F76 was the only phenylalanine in the site studied here, a greasy ring among mostly charged and polar neighbours. It belonged to an antitoxin from Microbacteriaceae, the target of an antibody Fv made up of VH and VL. Around it lay three arginines (R66, R67 and R75) and several acids, including D20, E30, E63 and E72, while V22, A23 and L26 formed a small greasy patch on a separate helical stretch. All structures and outcomes described here were computed; none was measured in an assay. Residues were numbered sequentially along each chain, not by an antibody scheme.

Target sequence: MSNNTQDEPVQDQNSTTENDKVAGILQQQEADLAGHDEAQVLAALRQRFADGGHEVADDVVAEHARRIAGMEPNRFSQE

Starting design, the first reference: VH: EVQLQESGPSLVKPSQTLSLTCSVTGDSISLRYLSWIRKFPGNKLEYMGYIGLSGGTVYHPSLKSRISITRDTSKNQYYLQLNSVTTEDTATYYCASFLGDVWGAGTTVTVSS VL: DIVLTQSPATLSVTPGDSVSLSCRASQSVSDYLHWYQQKSHESPRLLIKYASELQSGIPSRFSGSGSGTDFTLSINSVETEDFGMYFCQQHKSGHYTFGGGTKLEIK

Predicted complex (target, then binder):
């Protein structure tokens, strides 16, 4: 769903289209940075949400960053 | 604000498929992974698996051939299907958030003739 | 599989005692180790996340320590409502596991 207020982030996380976009960002972050340092994952995730104009609560972002940092590294992000 | 409730049959016969539903209430389900966990008689917990925001799943290796976790985001519901059950699948089944900070009340399923 | 071994299996104490519960992992889980309490007829309750972070709403008499393979849950001055089962759980790998549990019971 395109946001009719194009310059402002969607604040309501219940929007199915907004949630799909957030989920897509999280999925890409898992592929790119699984197993990386938590601070690196957090910084990257914040940047991707900012670039897409998504408002995700800081504590939710931090929990996902810790989850992704704890995942087994994929072959593109190994040591 | 997030609430989870399991539902489904309390009795299933051996060789049948166990099907459970986790209904989610609250505004933030799309940002959470949903897990299924069961507690056997004797107080042993087993992490059965989870489904992520992308729909990807991770399953316990011993269950991989007979488990399916799915969801319907339009209904805020998650589903557990466990095929070919035996009496060893008798347990209390829980759905929970990925960090386990929110749990359903649990539903007890007995597998018996 | 990462095996989590909890000891002791049962710990009998008097209210007011301080206790420590052990969880040992078969390989490093870094600090991706969580502690849960489960009382009879209740769902598990998260106490400690990431080895040492106290969950919101949990009394400060609970604390966690450790990293890698050796973890401890401590209860300073056990209260009567603390009796029940305690489980550790790791989520370092994609397949998560629980320890076998420690039963905390009144002496």
């Amino acid at each position: 769903m395109s946001n009719n207020t194009q310059d402002e982030p969607v604040q309501d996380q219940n929007s199915t289209t907004e949630n799909d976009k957030v989920a897509g960002i999280l999925q890409q972050q898992e592929a790119d940075l699984a197993g990386h340092d938590e601070a690196q994952v957090l910084a990257a995730l914040r940047q991707r949400f900012a670039d897409g104009g998504h408002e995700v609560a800081d504590d939710v972002v931090a929990e996902h960053a810790r989850r992704i940092a704890g995942m087994e590294p994929n072959r593109f992000s190994q040591e | 604000e997030v609430q989870l409730q399991e539902s489904g049959p309390s009795l299933v016969k051996p060789s049948q498929t166990l099907s459970l539903t986790c209904s989610v209430t609250g505004d933030s389900i799309s940002l959470r992974y949903l897990s299924w966990i069961r507690k056997f008689p004797g107080n042993k917990l087993e992490y059965m698996g989870y489904i992520g925001l992308s729909g990807g799943t991770v399953y316990h290796p011993s269950l991989k051939s007979r488990i399916s976790i799915t969801r319907d985001t339009s209904k805020n519901q998650y589903y557990l299907q466990l095929n070919s059950v035996t009496t060893e699948d008798t347990a209390t089944y829980y759905c929970a958030s990925f960090l386990g900070d929110v749990w359903g009340a649990g539903t007890t399923v007995t597998v018996s003739s | 599989d990462i095996v989590l071994t909890q000891s002791p299996a049962t710990l009998s104490v008097t209210p007011g005692d301080s206790v420590s519960l052990s969880c040992r992992a078969s390989q490093s889980v870094s600090d991706y180790l969580h502690w849960y309490q489960q009382k009879s007829h209740e769902s598990p309750r998260l106490l400690i996340k990431y080895a040492s972070e106290l969950q919101s709403g949990i009394p400060s008499r609970f604390s966690g320590s450790g990293s890698g393979t050796d973890f401890t849950l401590s209860i300073n001055s056990v209260e009567t409502e603390d009796f029940g089962m305690y489980f550790c759980q790791q989520h370092k790998s994609g397949h998560y596991t629980f320890g076998g549990g420690t039963k905390l019971e009144i002496k």

The model could not place this starting design reliably on the target, so its contacts could not be described.

The first variant carried Y33P in CDR-H1 of VH. Once this change was introduced, the interaction between binder and target was predicted to strengthen, and Y33P entered the reference. P33 packed against target R67. With no dependable earlier pose for comparison, the contacts could not show why proline was preferred to tyrosine.

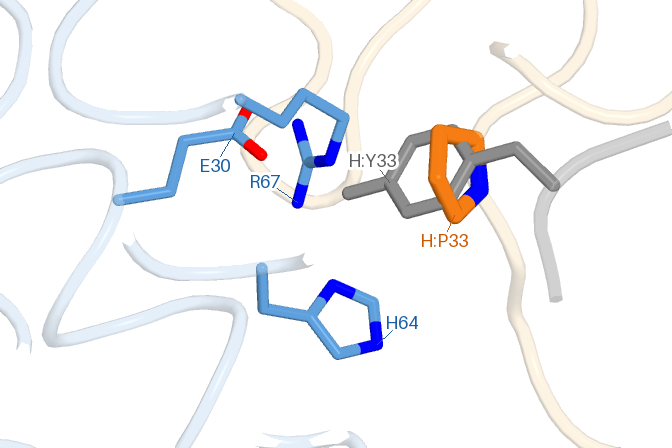
Y33P in VH, with the old side chain in gray, the new one in orange and target residues E30, H64 and R67 in blue. Only one of the repeated predictions is pictured each time, with dashes for its possible hydrogen bonds; the text goes by what most predictions agree on, which may be fewer bonds.

The next variant changed the neighbouring CDR-H1 residue, L34W in VH. Our model suggested that L34W enhanced recognition of the target, and the change was kept. Neither L34 nor W34 made a steady target contact, but the pose shifted. VH L31 now packed on N19, V22 and A23 instead of Q27, while VH Y50 lost its packing on M71 and VH L53 its backbone hydrogen bond to E30. The benefit was therefore probably indirect, with the bulkier indole altering how the loop was presented.

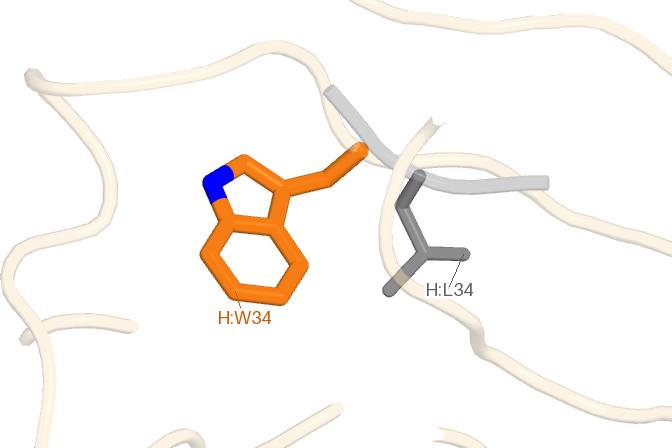
L34W in VH, where no target residue lies close enough to be drawn.

Attention then moved to CDR-L2, with Y50R in VL. The predicted affinity class for Y50R was compromised, and severely so; the reference stayed as it was. The tyrosine had hydrogen-bonded to target E63 and packed on E63 and R66, whereas R50 packed on D59. The pose shifted: VH L53 and S54 gained contacts with E30, but VH V58 lost its packing on R75 and F76. A positive charge was probably a poor substitute for an aromatic ring beside R66.

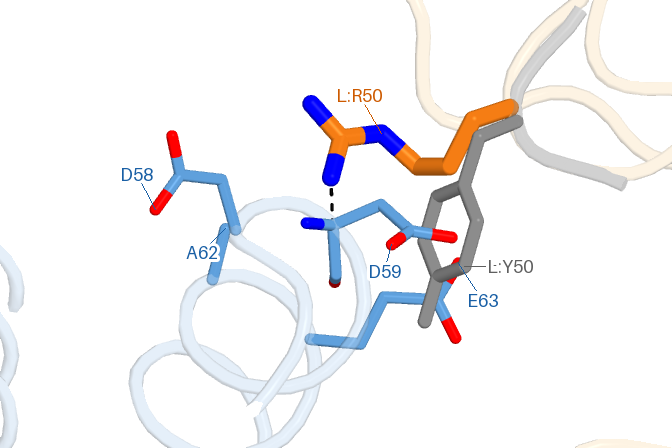
Y50R in VL, with the old binder laid onto the new pose and target residues D58, D59, A62 and E63 shown.

The same VL position was tested with the opposite charge, Y50D. Once this change was introduced, the interaction was predicted to weaken greatly, and the variant was set aside. The contacts of Y50 with E63 and R66 gave way to an aspartate close to two target acids, D59 and E63, in a different pose. Repulsion between like charges offered a plausible reason.

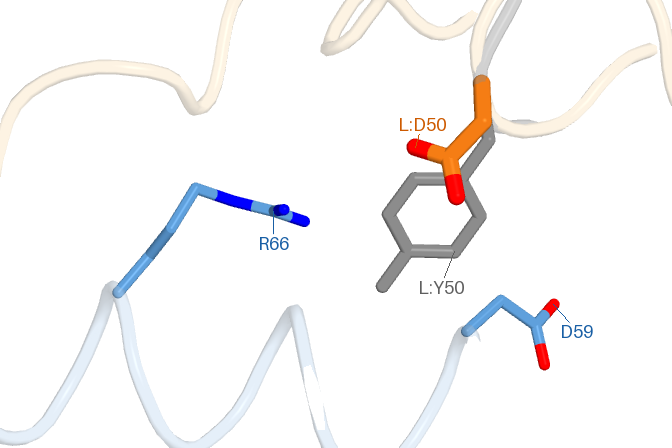
Y50D in VL, with the old binder laid onto the new pose and target residues D59 and R66 shown.

In VH, D27R reversed a charge in CDR-H1. Our model suggested that D27R strongly hindered recognition of the target, so the reference was retained. Neither side chain made a steady target contact, and the only recorded loss was the packing of VL Y50 on E63. That single loss did not adequately explain so large a predicted drop.

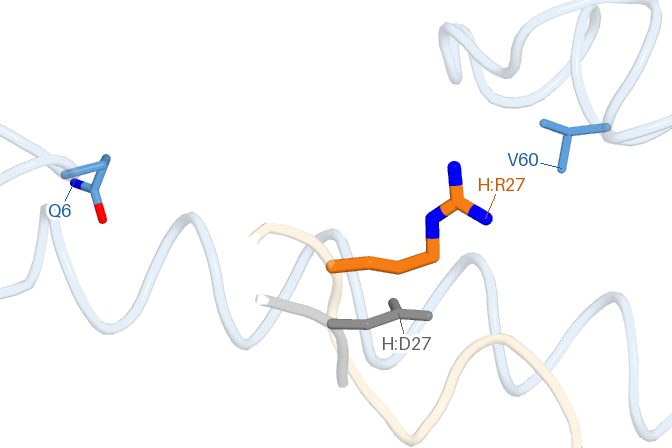
D27R in VH, with target residues Q6 and V60 shown.

The G56Y variant placed an aromatic side chain in CDR-H2 of VH. The predicted affinity class for G56Y was essentially unaltered, and the change was not adopted. G56 had made only slight contact with F76, while Y56 packed on both R75 and F76. VH S54 also gained packing on Q27, but VH V58 lost its own packing on R75 and F76. The new ring had perhaps replaced the valine's contacts more than it had added to them.

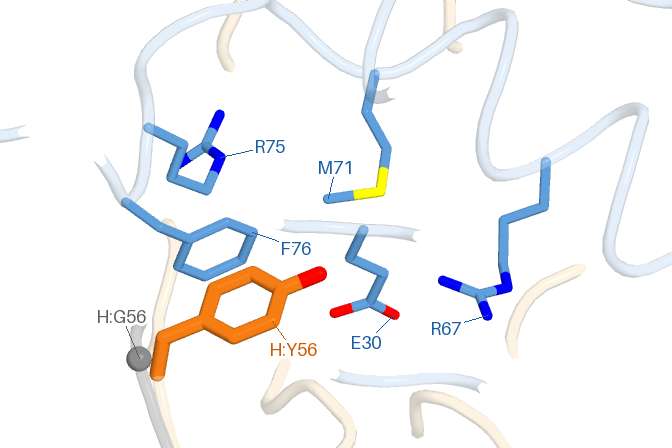
G56Y in VH, with target residues E30, R67, M71, R75 and F76 shown.

Another glycine, in CDR-H1 of VH, was replaced in G26F. Once this change was introduced, the interaction was predicted to persist almost unaltered, and the reference did not change. Neither G26 nor F26 made a steady target contact. A greasy ring that finds no partner on the target would be expected to contribute little.

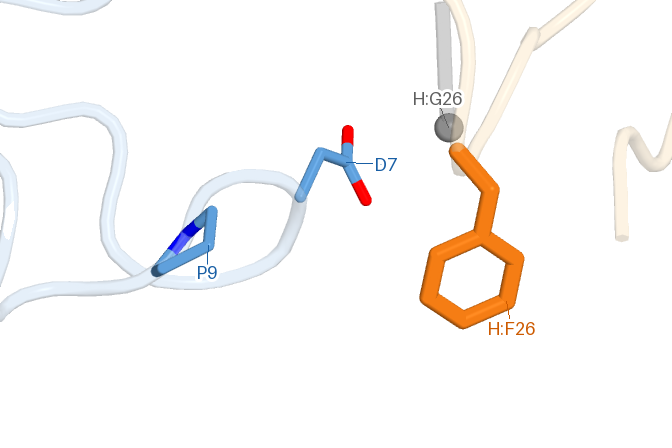
G26F in VH, with target residues D7 and P9 shown.

The VL position 50 was revisited with a larger aromatic residue, Y50W. Our model suggested that Y50W had little effect on recognition of the target, and tyrosine was kept. W50 retained the hydrogen bond to E63 and the packing on R66, losing only the packing on E63. An aromatic side chain of either size appeared to suit this spot.

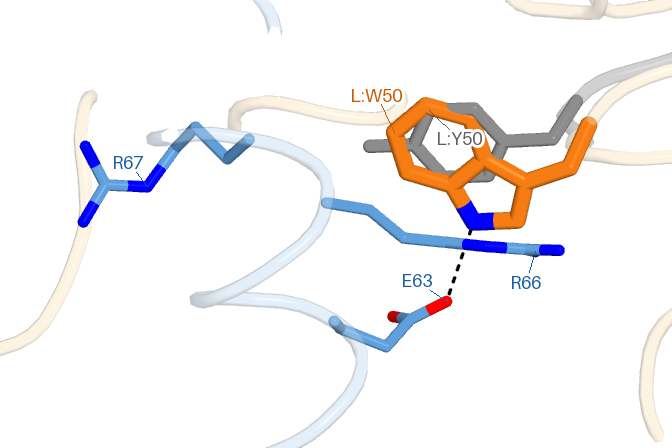
Y50W in VL, with target residues E63, R66 and R67 shown.

S30I replaced a small polar residue in CDR-H1 of VH with a branched, greasy one. The predicted affinity class for S30I was improved, and I30 joined Y33P and L34W in the reference. S30 had made only slight contact with A23, whereas I30 packed on N19, D20 and A23. The larger hydrophobic surface probably filled space that serine had left open.

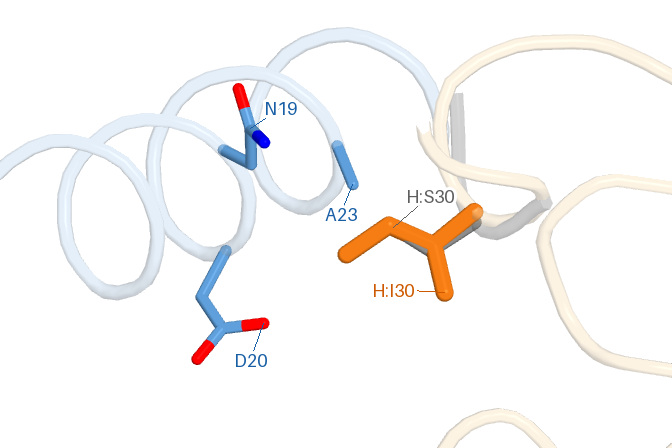
S30I in VH, with target residues N19, D20 and A23 shown.

Two positions along the same loop, R32T removed a positive charge from VH. Once this change was introduced, the interaction was predicted to weaken greatly, and arginine was retained. R32 had made only marginal contact with target H64, and T32 made no steady contact. The adjacent VH L31 also lost its backbone hydrogen bond to H64. This suggested that R32 mattered more for supporting the loop than for its own slight contact.

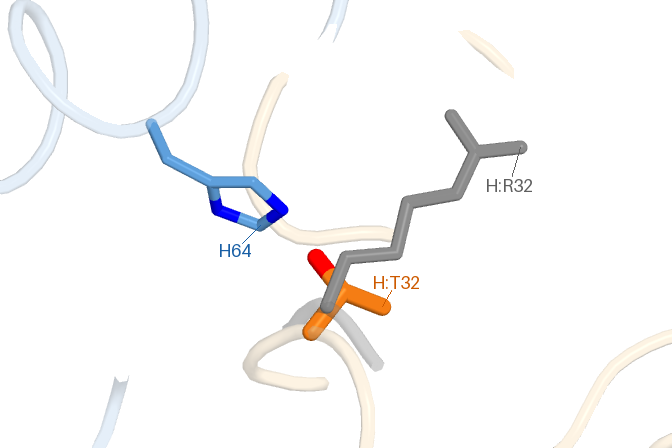
R32T in VH, with target residue H64 shown.

Y50F in VL removed only the hydroxyl group of the tyrosine. Our model suggested that Y50F left recognition of the target about the same, and the reference kept Y50. The hydrogen bond to E63 and the packing on E63 were lost, but F50 still packed on R66. The aromatic ring thus seemed to matter more here than the hydroxyl.

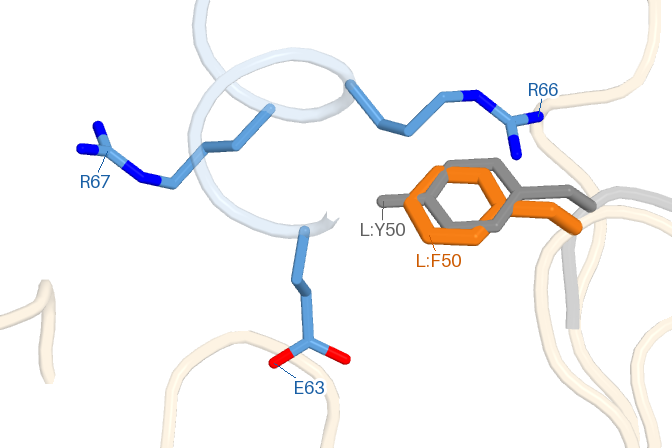
Y50F in VL, with target residues E63, R66 and R67 shown.

I30V trimmed the recently introduced VH isoleucine. The predicted affinity class for I30V was practically unaltered, so I30 remained. V30 still packed on N19 and A23 but no longer on D20. Both side chains are branched and greasy, which probably explained why one could stand in for the other.

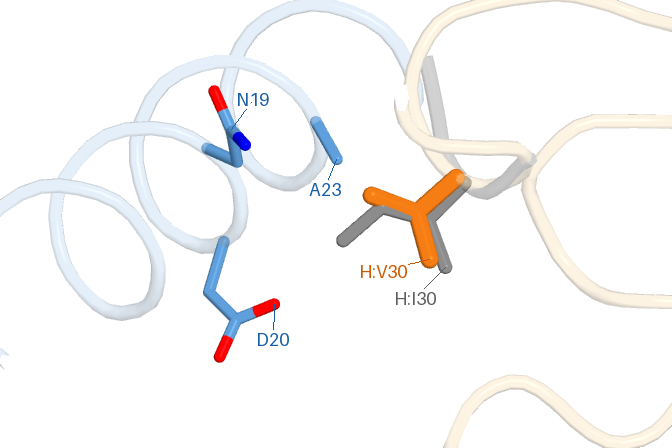
I30V in VH, with target residues N19, D20 and A23 shown.

The VH proline was tested in turn with P33A. Once this change was introduced, the interaction was predicted to weaken greatly, and P33 was kept. Alanine still packed on R67, so that contact alone could not account for the drop. Elsewhere, VH V58 lost its packing on F76, VL Y32 its hydrogen bond to the backbone of R66, and VL K49 its salt bridge with E63, against a gain of packing by VH L53 on H64. The stiffness of proline may have helped to hold the loop in a favourable shape.

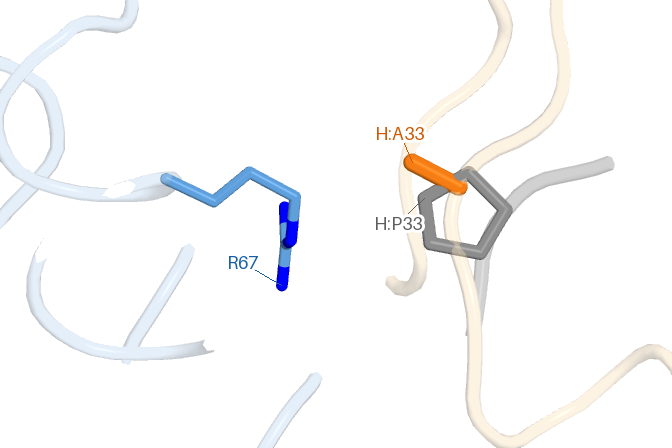
P33A in VH, with target residue R67 shown.

F98E exchanged an aromatic residue for an acid in CDR-H3 of VH. Our model suggested that F98E enhanced recognition of the target, and the change was carried forward. F98 had packed on R67, whereas E98 only grazed it, with no salt bridge formed. Elsewhere, VH L99 gained packing on E63 and VL Y96 a hydrogen bond to R75. A negative charge near R67 may have been favourable even without a direct pairing.

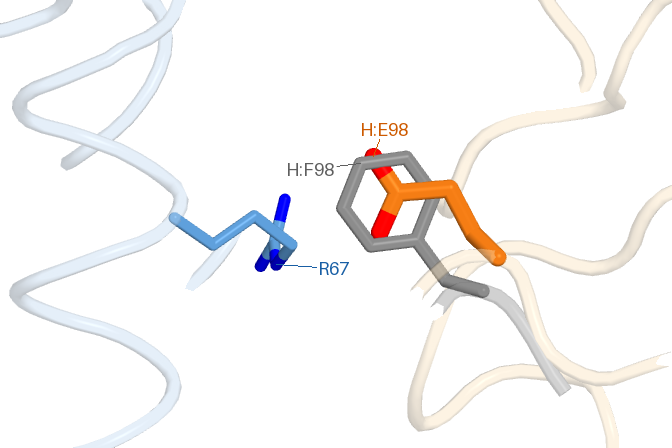
F98E in VH, with target residue R67 shown.

G56R brought a long, charged side chain to CDR-H2 of VH. The predicted affinity class for G56R was about the same, and glycine stayed in the reference. The slight contact of G56 with F76 disappeared, and R56 made no steady contact of its own. VH Y50 lost its hydrogen bond to R75 and its packing on F76, and VH V58 its packing on R75. These losses would have suggested a weaker variant, so the contacts did not explain the result.

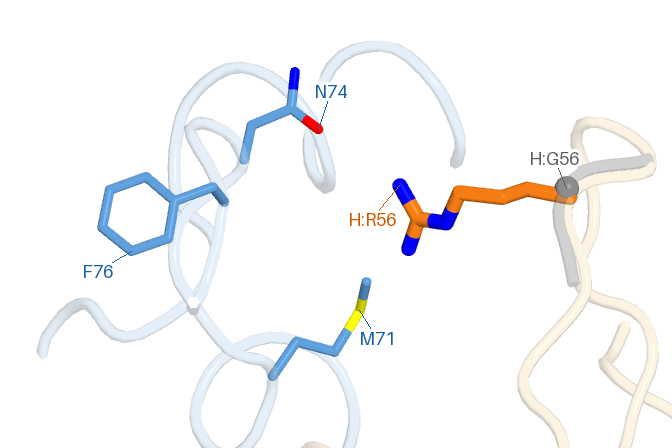
G56R in VH, with target residues M71, N74 and F76 shown.

Y50F in VH, distinct from the VL change of the same name, removed a hydroxyl from CDR-H2. Once this change was introduced, the interaction was predicted to persist nearly unaltered, and tyrosine was retained. The hydrogen bond to R75 was lost, but packing on R75 and F76 remained. The preserved ring probably supplied most of what this position offered.

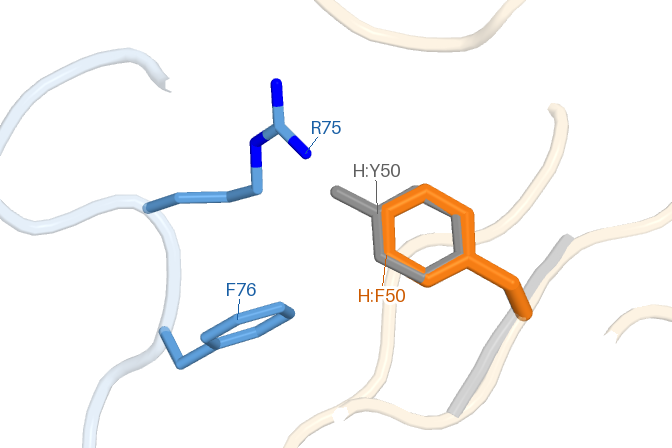
Y50F in VH, with target residues R75 and F76 shown.

In CDR-L3 of VL, G94S added a small hydroxyl-bearing side chain. Our model suggested that G94S did not appreciably affect recognition of the target, and the reference was unchanged. G94 had made slight contact with E72, whereas S94 hydrogen-bonded to it through both backbone and side chain. These polar contacts, perhaps exposed to water, brought no clear predicted benefit.

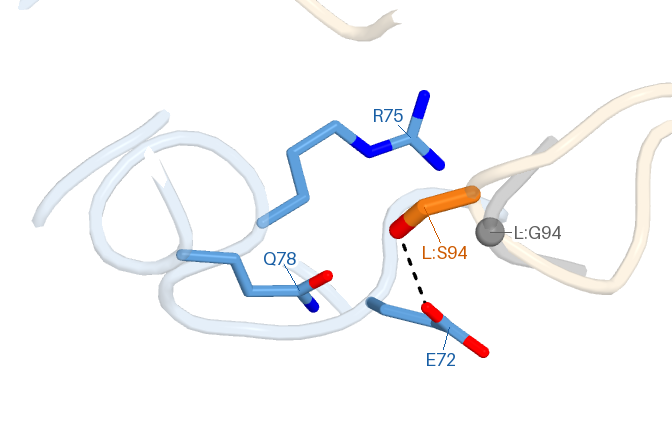
G94S in VL, with target residues E72, R75 and Q78 shown.

T57Y enlarged a CDR-H2 residue of VH. The predicted affinity class for T57Y was much the same, and threonine was kept. T57 had made slight contact with F76, while Y57 packed on S77, Q78 and E79, hydrogen-bonded to the backbone of Q78 and formed a backbone-to-backbone hydrogen bond with S77. Extra contact at this edge of the site evidently did not guarantee a predicted gain.

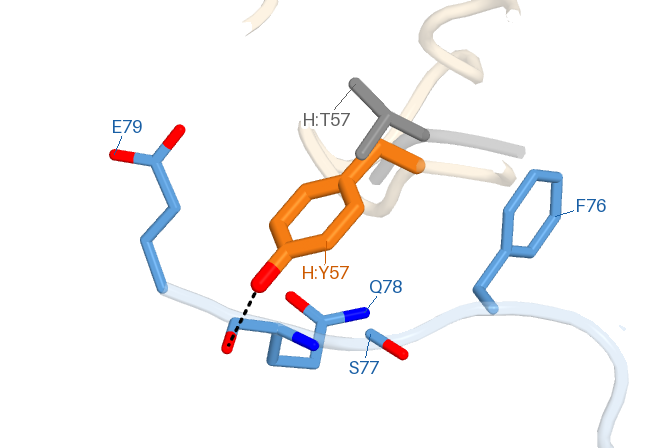
T57Y in VH, with target residues F76, S77, Q78 and E79 shown.

The best design overall was therefore the reference carrying S30I + Y33P + L34W + F98E, all in VH. It was predicted to be far better than the starting design, with a confidently modelled interface.

Final design: VH: EVQLQESGPSLVKPSQTLSLTCSVTGDSIILRPWSWIRKFPGNKLEYMGYIGLSGGTVYHPSLKSRISITRDTSKNQYYLQLNSVTTEDTATYYCASELGDVWGAGTTVTVSS VL: DIVLTQSPATLSVTPGDSVSLSCRASQSVSDYLHWYQQKSHESPRLLIKYASELQSGIPSRFSGSGSGTDFTLSINSVETEDFGMYFCQQHKSGHYTFGGGTKLEIK

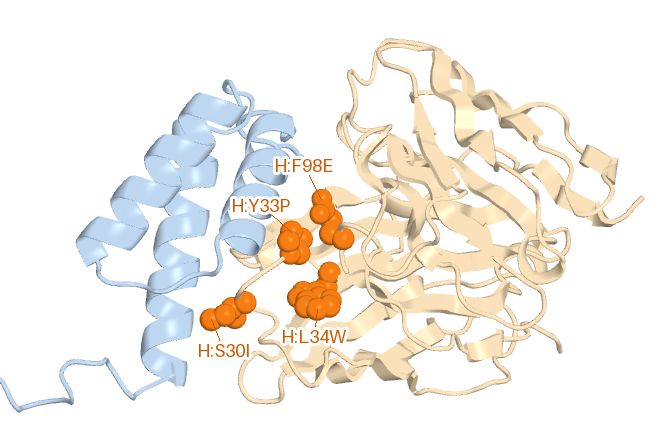
The complete final complex, with the target in pale blue, the binder in pale orange and the side chains that differ from the start as orange spheres.

Taken together, the predictions favored a binder that met the helical patch around N19, V22 and A23 with greasy CDR-H1 side chains: L31, and isoleucine or valine at VH 30. Proline was favored at VH 33, where neither tyrosine nor alanine matched it, and R32 and D27 were best left alone, although their direct contacts did not show why. Tryptophan at VH 34 probably acted through the loop's shape. Around R75 and F76, an aromatic ring at VH 50 was favored, with or without its hydroxyl, alongside V58. In VL, position 50 called for an aromatic residue beside E63 and R66; either charge tested there was strongly disfavored. The final model also paired VL K49 with E63, and VL D31 and E53 with R66, so complementary charges appeared to suit these residues, though none of the three was tested singly. Glutamate was favored over phenylalanine at VH 98, near R67. Enlarging VH G56 or T57, or VL G94, brought no clear predicted benefit, even where contacts were gained. The main things to avoid were misplaced charges at VL 50 and disruption of CDR-H1.